# Side-chain swaps in a minibinder against a Pasteurellaceae phage-related protein

The target was a phage-related protein from Pasteurellaceae, or possibly one domain of it.

Target sequence: MKELFNFKVQWGMQLDFKPKVDVIKFGDGYEQRRVESINSIPLSTTATIRYHKTRERNMIGSLDSFLMRHGGYKSFEWIPPGESKRILIVCSEWSKIDNGPYVEYSLQFRQVFN

Starting minibinder sequence: SPLSEEERERLQSEAFSNMIRFSETSHEAQAAIARGASGEEIRRLIAELRYLKRRIDELQAKLKAN

Every structure and binding outcome described here was predicted by computation, not measured.

## Trial 1: I20→L

I20, in the binder's first helix, packed against target E83 and I87. With leucine in its place, the modelled interaction got stronger, and this design became the current lead.

L20 kept those contacts and also reached target L43, while binder E24 gained a hydrogen bond to target Q111 and packed against F113. Leucine branches farther from the backbone than isoleucine, which probably suited the shape of this largely nonpolar patch.

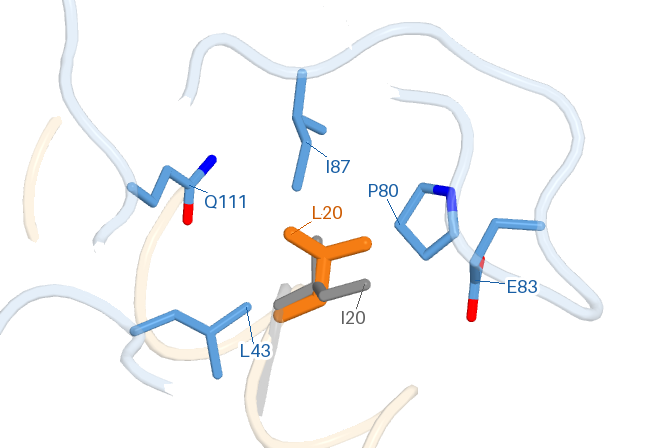
I20→L beside target L43, P80, E83, I87 and Q111, with the old side chain in gray, the new one in orange and target residues in blue. Only one of the repeated predictions is pictured each time, with dashes for its possible hydrogen bonds; the text goes by what most predictions agree on, which may be fewer bonds.

## Trial 2: S13→I

Binder S13, in the first helix, only grazed target W11. Isoleucine reduced predicted binding, and the current lead was kept.

I13 did pack against W11, but binder E24 lost its contacts with target Q111 and F113. A side chain branched so close to the backbone may have fitted awkwardly here and shifted the helix.

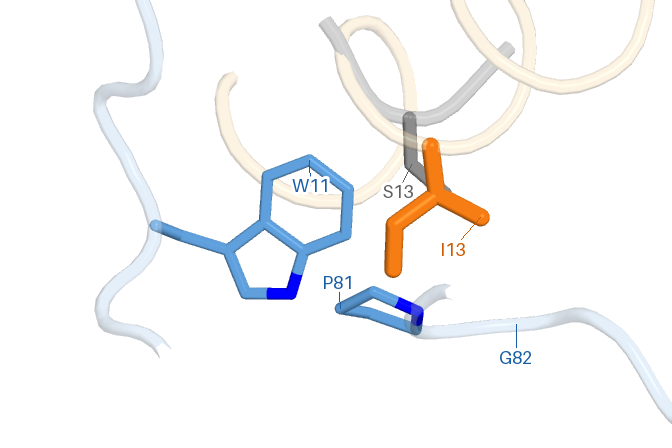
S13→I with target W11, P81 and G82.

## Trial 3: F16→T

F16, in the binder's first helix, sat among target W11, L15, L43, T45, W78 and P80. Predicted affinity decreased sharply with threonine, and the swap was discarded.

T16 touched only W11, to which it hydrogen-bonded. The small polar side chain probably left a hydrophobic pocket unfilled, a loss that the hydrogen bond could not offset.

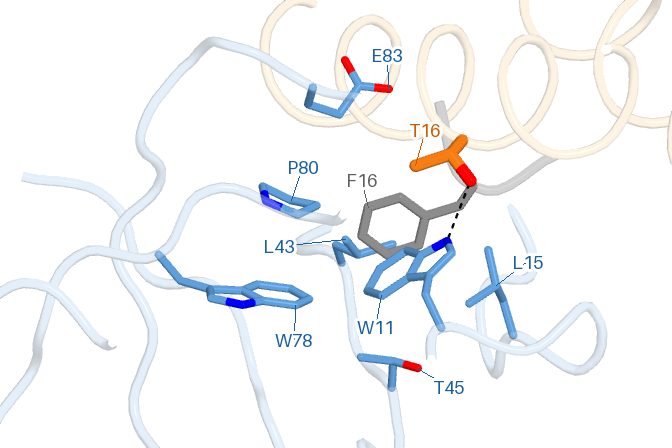
Position 16 changed from F to T among target W11, L15, L43, T45, W78, P80 and E83.

## Trial 4: A15→L

A15, in the binder's first helix, made slight contact with the target's L15. Predicted binding was essentially unchanged by leucine, so alanine stayed.

The new leucine packed against target L15, but this contact presumably lay too near the edge of the interface to add much.

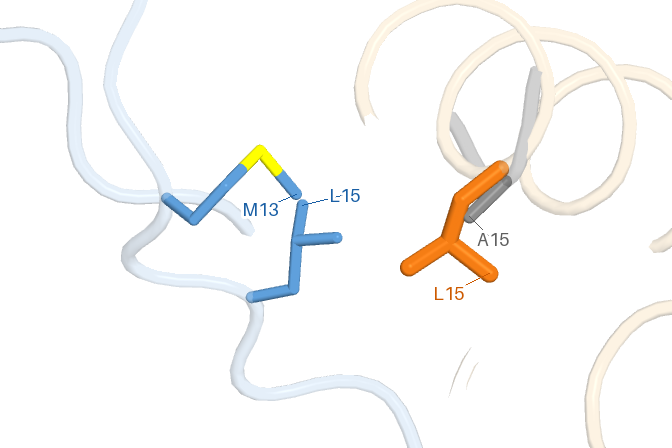
Binder A15→L next to target M13 and L15.

## Trial 5: F16→W

Tryptophan replaced the binder's F16 in the pocket lined by target W11, L15, L43, T45, W78 and P80. The modelled interaction got weaker, and the current lead stood.

W16 kept most of those partners and reached M13 and E83, but lost W11. The cost was smaller than with threonine, suggesting that the pocket accepted an aromatic ring but fitted the larger one less well.

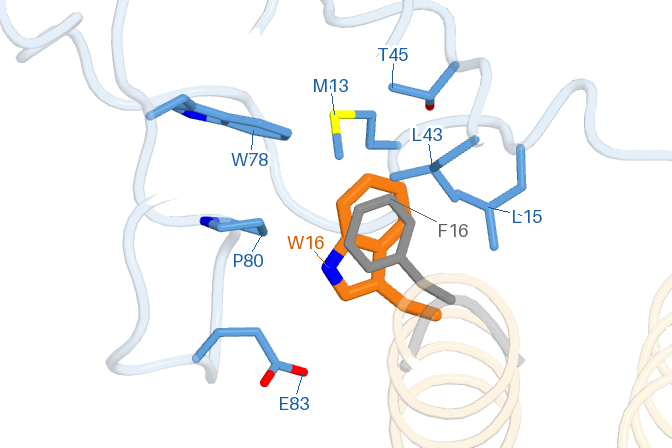
F16→W among target M13, L15, L43, T45, W78, P80 and E83.

## Trial 6: S17→T

S17, in the binder's first helix, brushed target E83. Threonine left predicted affinity about the same and was not adopted.

T17 hydrogen-bonded to E83. Serine offers a hydroxyl too, so the swap probably added little new chemistry.

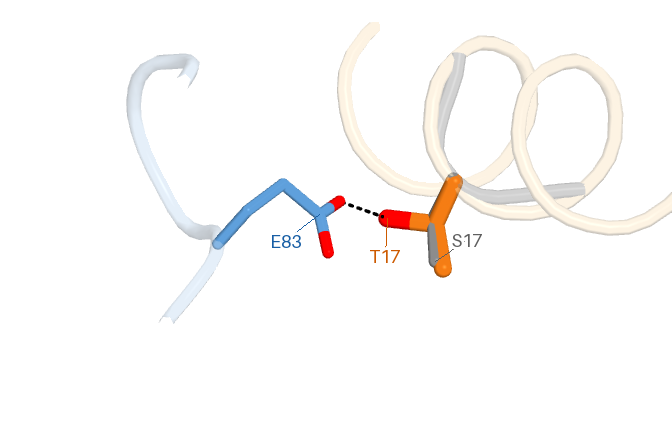
S17→T beside target E83.

## Trial 7: S13→L

Binder S13, with its light contact to target W11, was changed to leucine. There was no appreciable change in predicted binding, and serine remained.

L13 packed against W11 and P81. It avoided isoleucine's penalty, perhaps because it branches farther out, but nonpolar contact alone seemed to earn little here.

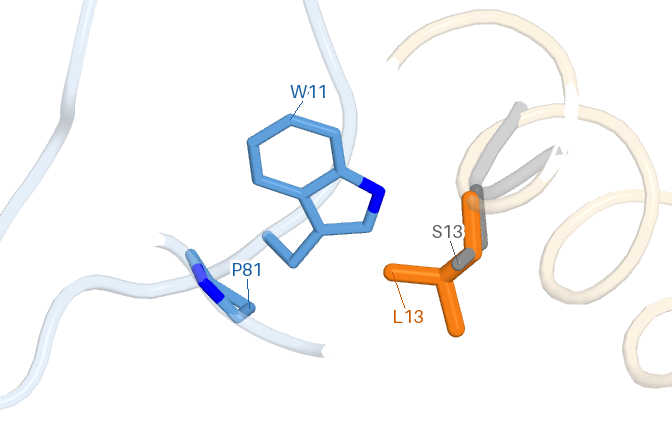
S13→L with target W11 and P81.

## Trial 8: M19→R + K53→L

Binder M19, in the first helix, packed against target L15 and F17, while K53, in the second, lay against P19. Together the swaps left the modelled interaction about as strong as before, and neither was carried forward.

R19 kept methionine's partners, added L43 and hydrogen-bonded to the backbone of P42. L53 touched both F17 and P19. However, binder F22 lost target V21, and binder E24 lost Q111 and F113. Gains and losses may have cancelled, and the swaps could not be judged separately.

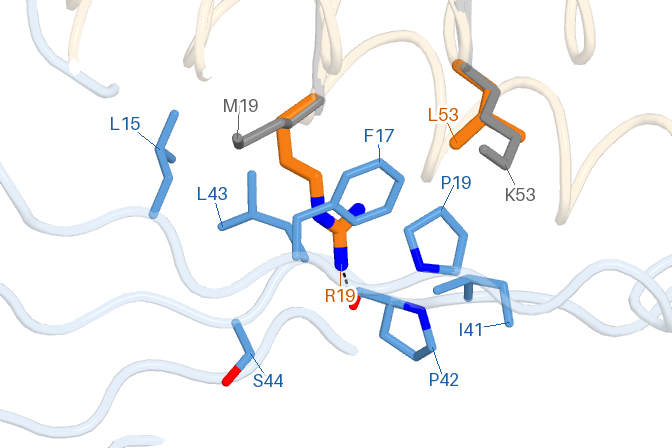
M19→R + K53→L with target L15, F17, P19, I41, P42, L43 and S44.

## Trial 9: F16→Y

Tyrosine added a hydroxyl to binder F16, whose ring contacted target L43, W78, P80 and their neighbors. Predicted binding was greatly reduced, and the swap was rejected.

The binder could no longer be placed reliably on the target. The pocket may have had neither room nor a suitable partner for a polar group at the ring's tip.

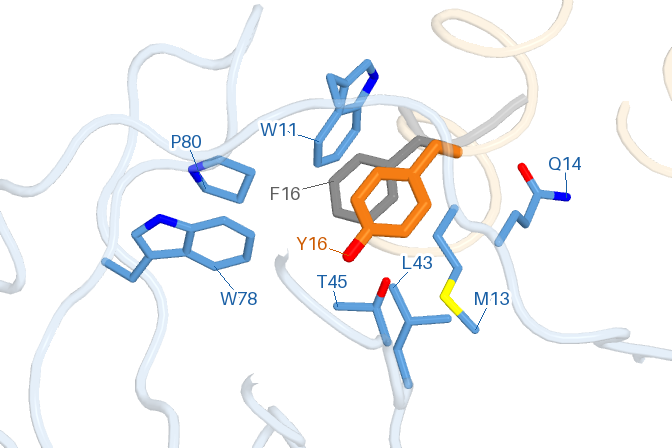
F16→Y with target W11, M13, Q14, L43, T45, W78 and P80.

## Trial 10: S23→N

S23, in the binder's first helix, packed against target L43 and hydrogen-bonded to both its backbone and Q111. Asparagine caused a large decrease in predicted affinity, leaving the current lead in place.

No dependable bound arrangement emerged. Asparagine can also form hydrogen bonds, but its larger amide probably could not fit where serine's hydroxyl had.

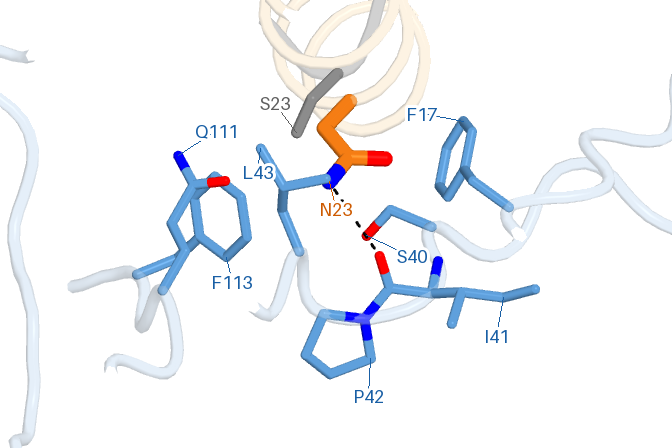
S23→N among target F17, S40, I41, P42, L43, Q111 and F113.

## Trial 11: D57→E

D57, in the binder's second helix, had only a glancing contact with target P19. Lengthening it to glutamate weakened the modelled interaction, so aspartate was retained.

E57 made no consistent contact with the target and carried the same charge. The contacts did not explain the decline.

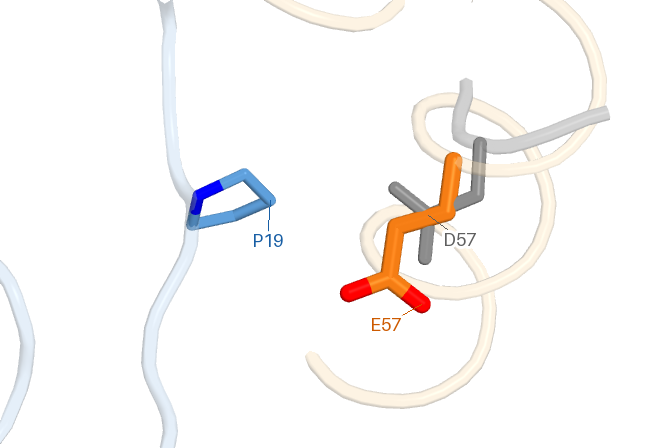
D57→E near target P19.

## Trial 12: F16→K + K53→F

Binder F16 occupied the pocket around target L43, W78 and P80, and K53 rested on target P19. With both swapped, predicted binding was severely reduced, and the pair was dropped.

The model gave no trustworthy placement of the binder. Putting a charge in the hydrophobic pocket was a plausible cause, given the earlier swaps at 16, but neither change was tested alone.

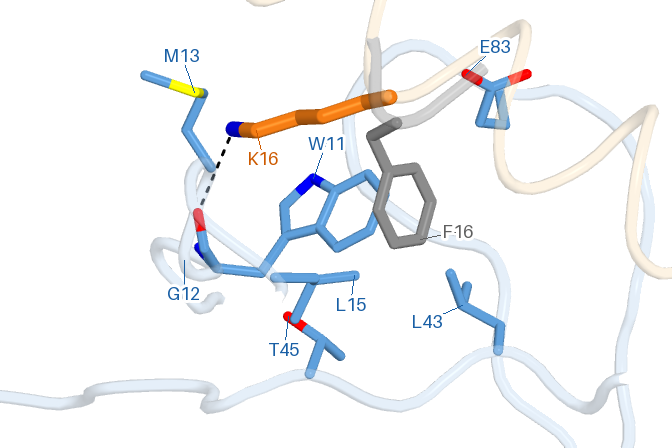
The F16→K swap with target W11, G12, M13, L15, L43, T45 and E83.

## Trial 13: S13→Q

Glutamine replaced binder S13, which had scarcely reached target W11. Predicted affinity increased, and this design became the current lead.

Q13 packed against W11 and G82 and hydrogen-bonded to E83 and the backbone of P81. Binder F16 also gained contact with E83. Glutamine apparently combined enough reach with a polar tip that could engage this target loop, which neither isoleucine nor leucine could offer.

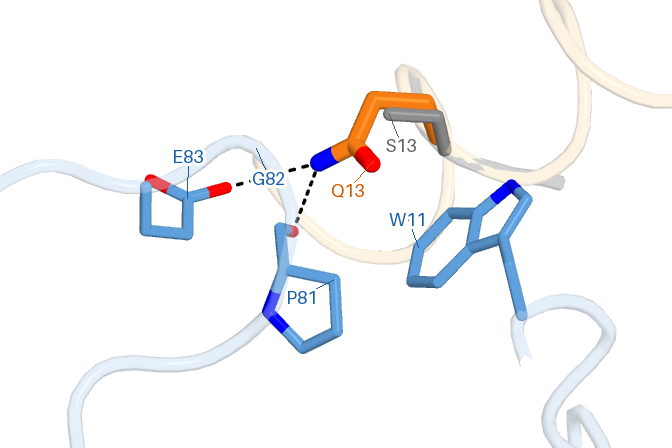
S13→Q with target W11, P81, G82 and E83.

## Trial 14: F16→Y + S23→L

In the current lead, binder F16 contacted target M13, L43, T45, W78, P80 and E83. Binder S23 packed against P42 and L43 and hydrogen-bonded to Q111 and the L43 backbone. The double swap made the modelled interaction far weaker and was set aside.

The binder's position on the target became uncertain. Tyrosine alone had done the same in the previous lead, so leucine's share was unknown, although it necessarily removed serine's hydroxyl.

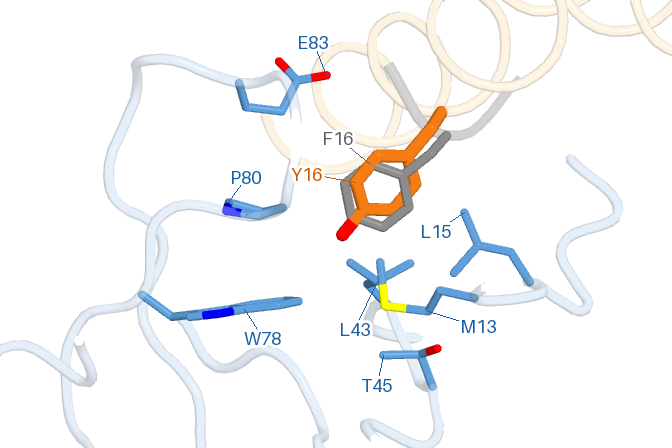
The F16→Y swap with target M13, L15, L43, T45, W78, P80 and E83.

## Trial 15: M19→V + I56→T

Binder M19 lay against target L15 and F17, and I56, in the second helix, against P19. Predicted binding was improved, and both swaps passed into the current lead.

V19 kept L15 and F17 and added L43, while T56 touched F17 instead of P19. Elsewhere, binder L20 lost L43, and binder S26 and Q60 lost hydrogen bonds to target S40 and the F17 backbone, respectively. The smaller side chains may have let the helices settle better around F17, but neither swap could be credited individually.

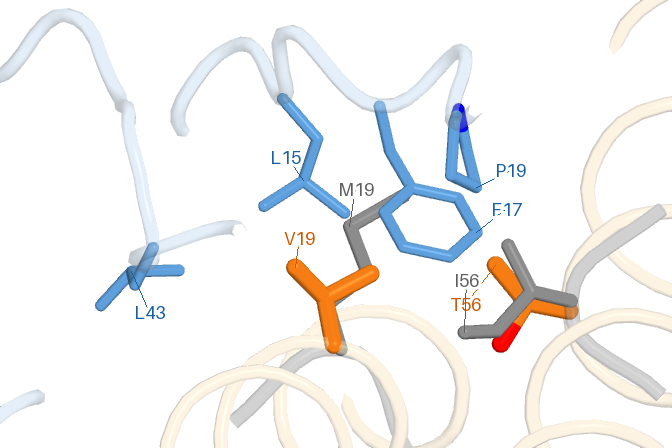
M19→V + I56→T with target L15, F17, P19 and L43.

## Trial 16: E9→G

E9, early in the binder's first helix, packed against target W11. Predicted affinity decreased with glycine, and the current lead was unchanged.

G9 hardly touched W11, and binder E24 lost target F113. Removing the side chain probably sacrificed useful packing, and glycine also tends to destabilize helices.

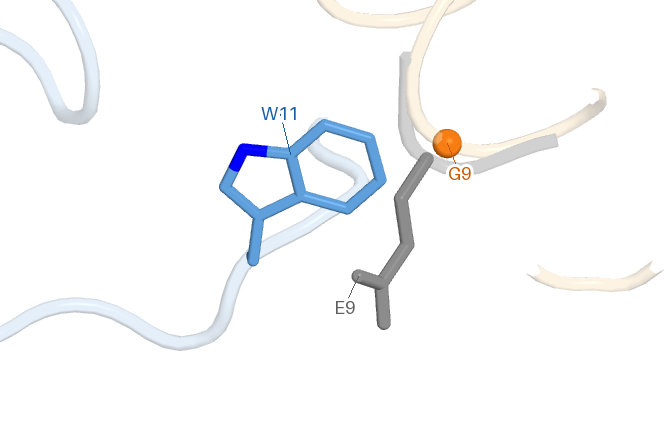
E9→G beside target W11.

## Trial 17: S23→M + R50→H

Binder S23 packed against target P42 and L43 and hydrogen-bonded to Q111 and the L43 backbone. R50, in the second helix, skimmed target D22 and I24. The modelled interaction got much weaker, so neither swap was kept.

M23 packed against F17 and L43 without serine's hydrogen bonds, and H50 touched V21. Binder E9, L20 and E24 lost target W11, I87 and F113, respectively. Bulk at 23 may have displaced the helix, consistent with the asparagine result, though histidine could also have contributed.

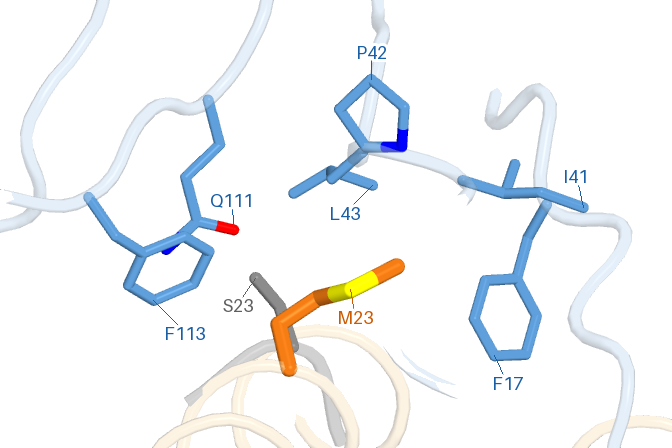
The S23→M swap among target F17, I41, P42, L43, Q111 and F113.

## Trial 18: H27→Q

H27, in the binder's first helix, packed against target F113. Glutamine reduced predicted binding markedly and was not retained.

Q27 still touched F113, but binder F16, V19 and S23 lost target E83, L15 and P42, respectively, while other contacts formed. Histidine's flat ring may have seated the helix against F113 better than a flexible amide could.

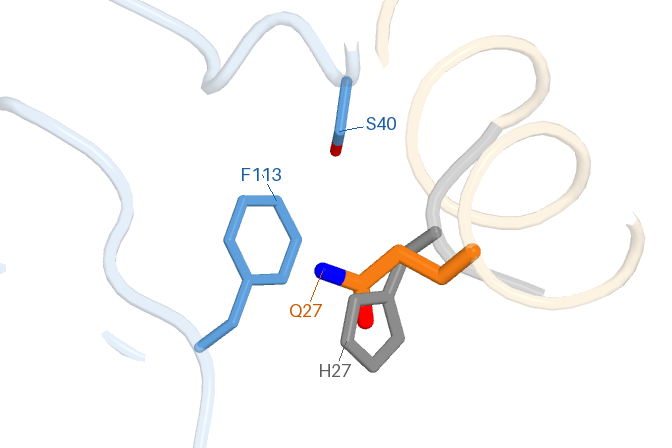
H27→Q with target S40 and F113.

## Trial 19: E9→R

Arginine reversed the charge of binder E9, which lay against target W11. The modelled interaction weakened, and glutamate stayed.

R9 still packed against W11, while binder E24 lost target F113, as it had with glycine. Touching W11 was evidently not enough, and the contacts left the preference for glutamate largely unexplained.

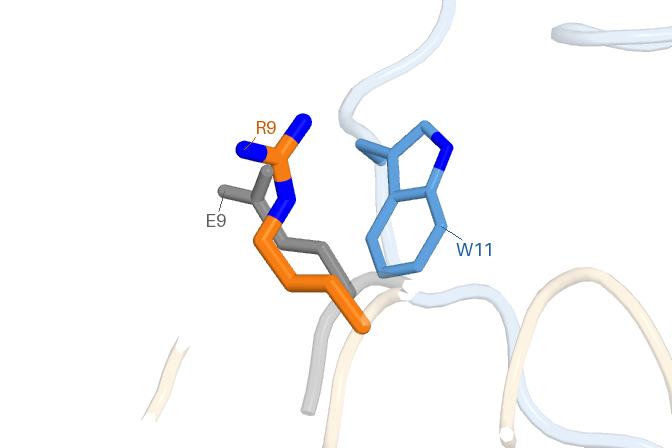
E9→R beside target W11.

## The final design

The best design overall came from trial 15 and carried S13→Q + M19→V + I20→L + I56→T. Its predicted binding was greatly improved over the start, and its interface was modelled with confidence.

Final sequence: SPLSEEERERLQQEAFSNVLRFSETSHEAQAAIARGASGEEIRRLIAELRYLKRRTDELQAKLKAN

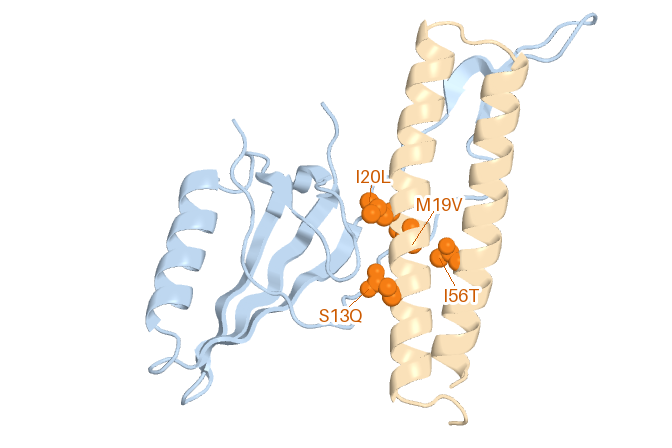
The whole final complex, with the target in pale blue, the binder in pale orange and side chains that differ from the start as orange spheres.

## What the target wanted from a binder

The predictions favored a first helix anchored by F16, S23 and H27. Position 16 needed phenylalanine in the pocket around target L43, T45, W78 and P80. Position 23 suited a small hydroxyl that could bond to target Q111 and the L43 backbone, and position 27 suited histidine against target F113.

Around these anchors, the models preferred glutamine at 13 for the target's P81–E83 loop, leucine at 20 against target I87 and glutamate at 9 beside target W11. Valine at 19 and threonine at 56, both touching target F17, were favored as a pair.

The predictions argued against threonine, tyrosine or tryptophan at 16, larger side chains at 23, glutamine at 27, isoleucine at 13, glycine or arginine at 9 and glutamate at 57. Extra nonpolar contact at 13 or 15 brought no predicted gain, suggesting that shape and well-placed hydrogen bonds mattered more than added bulk.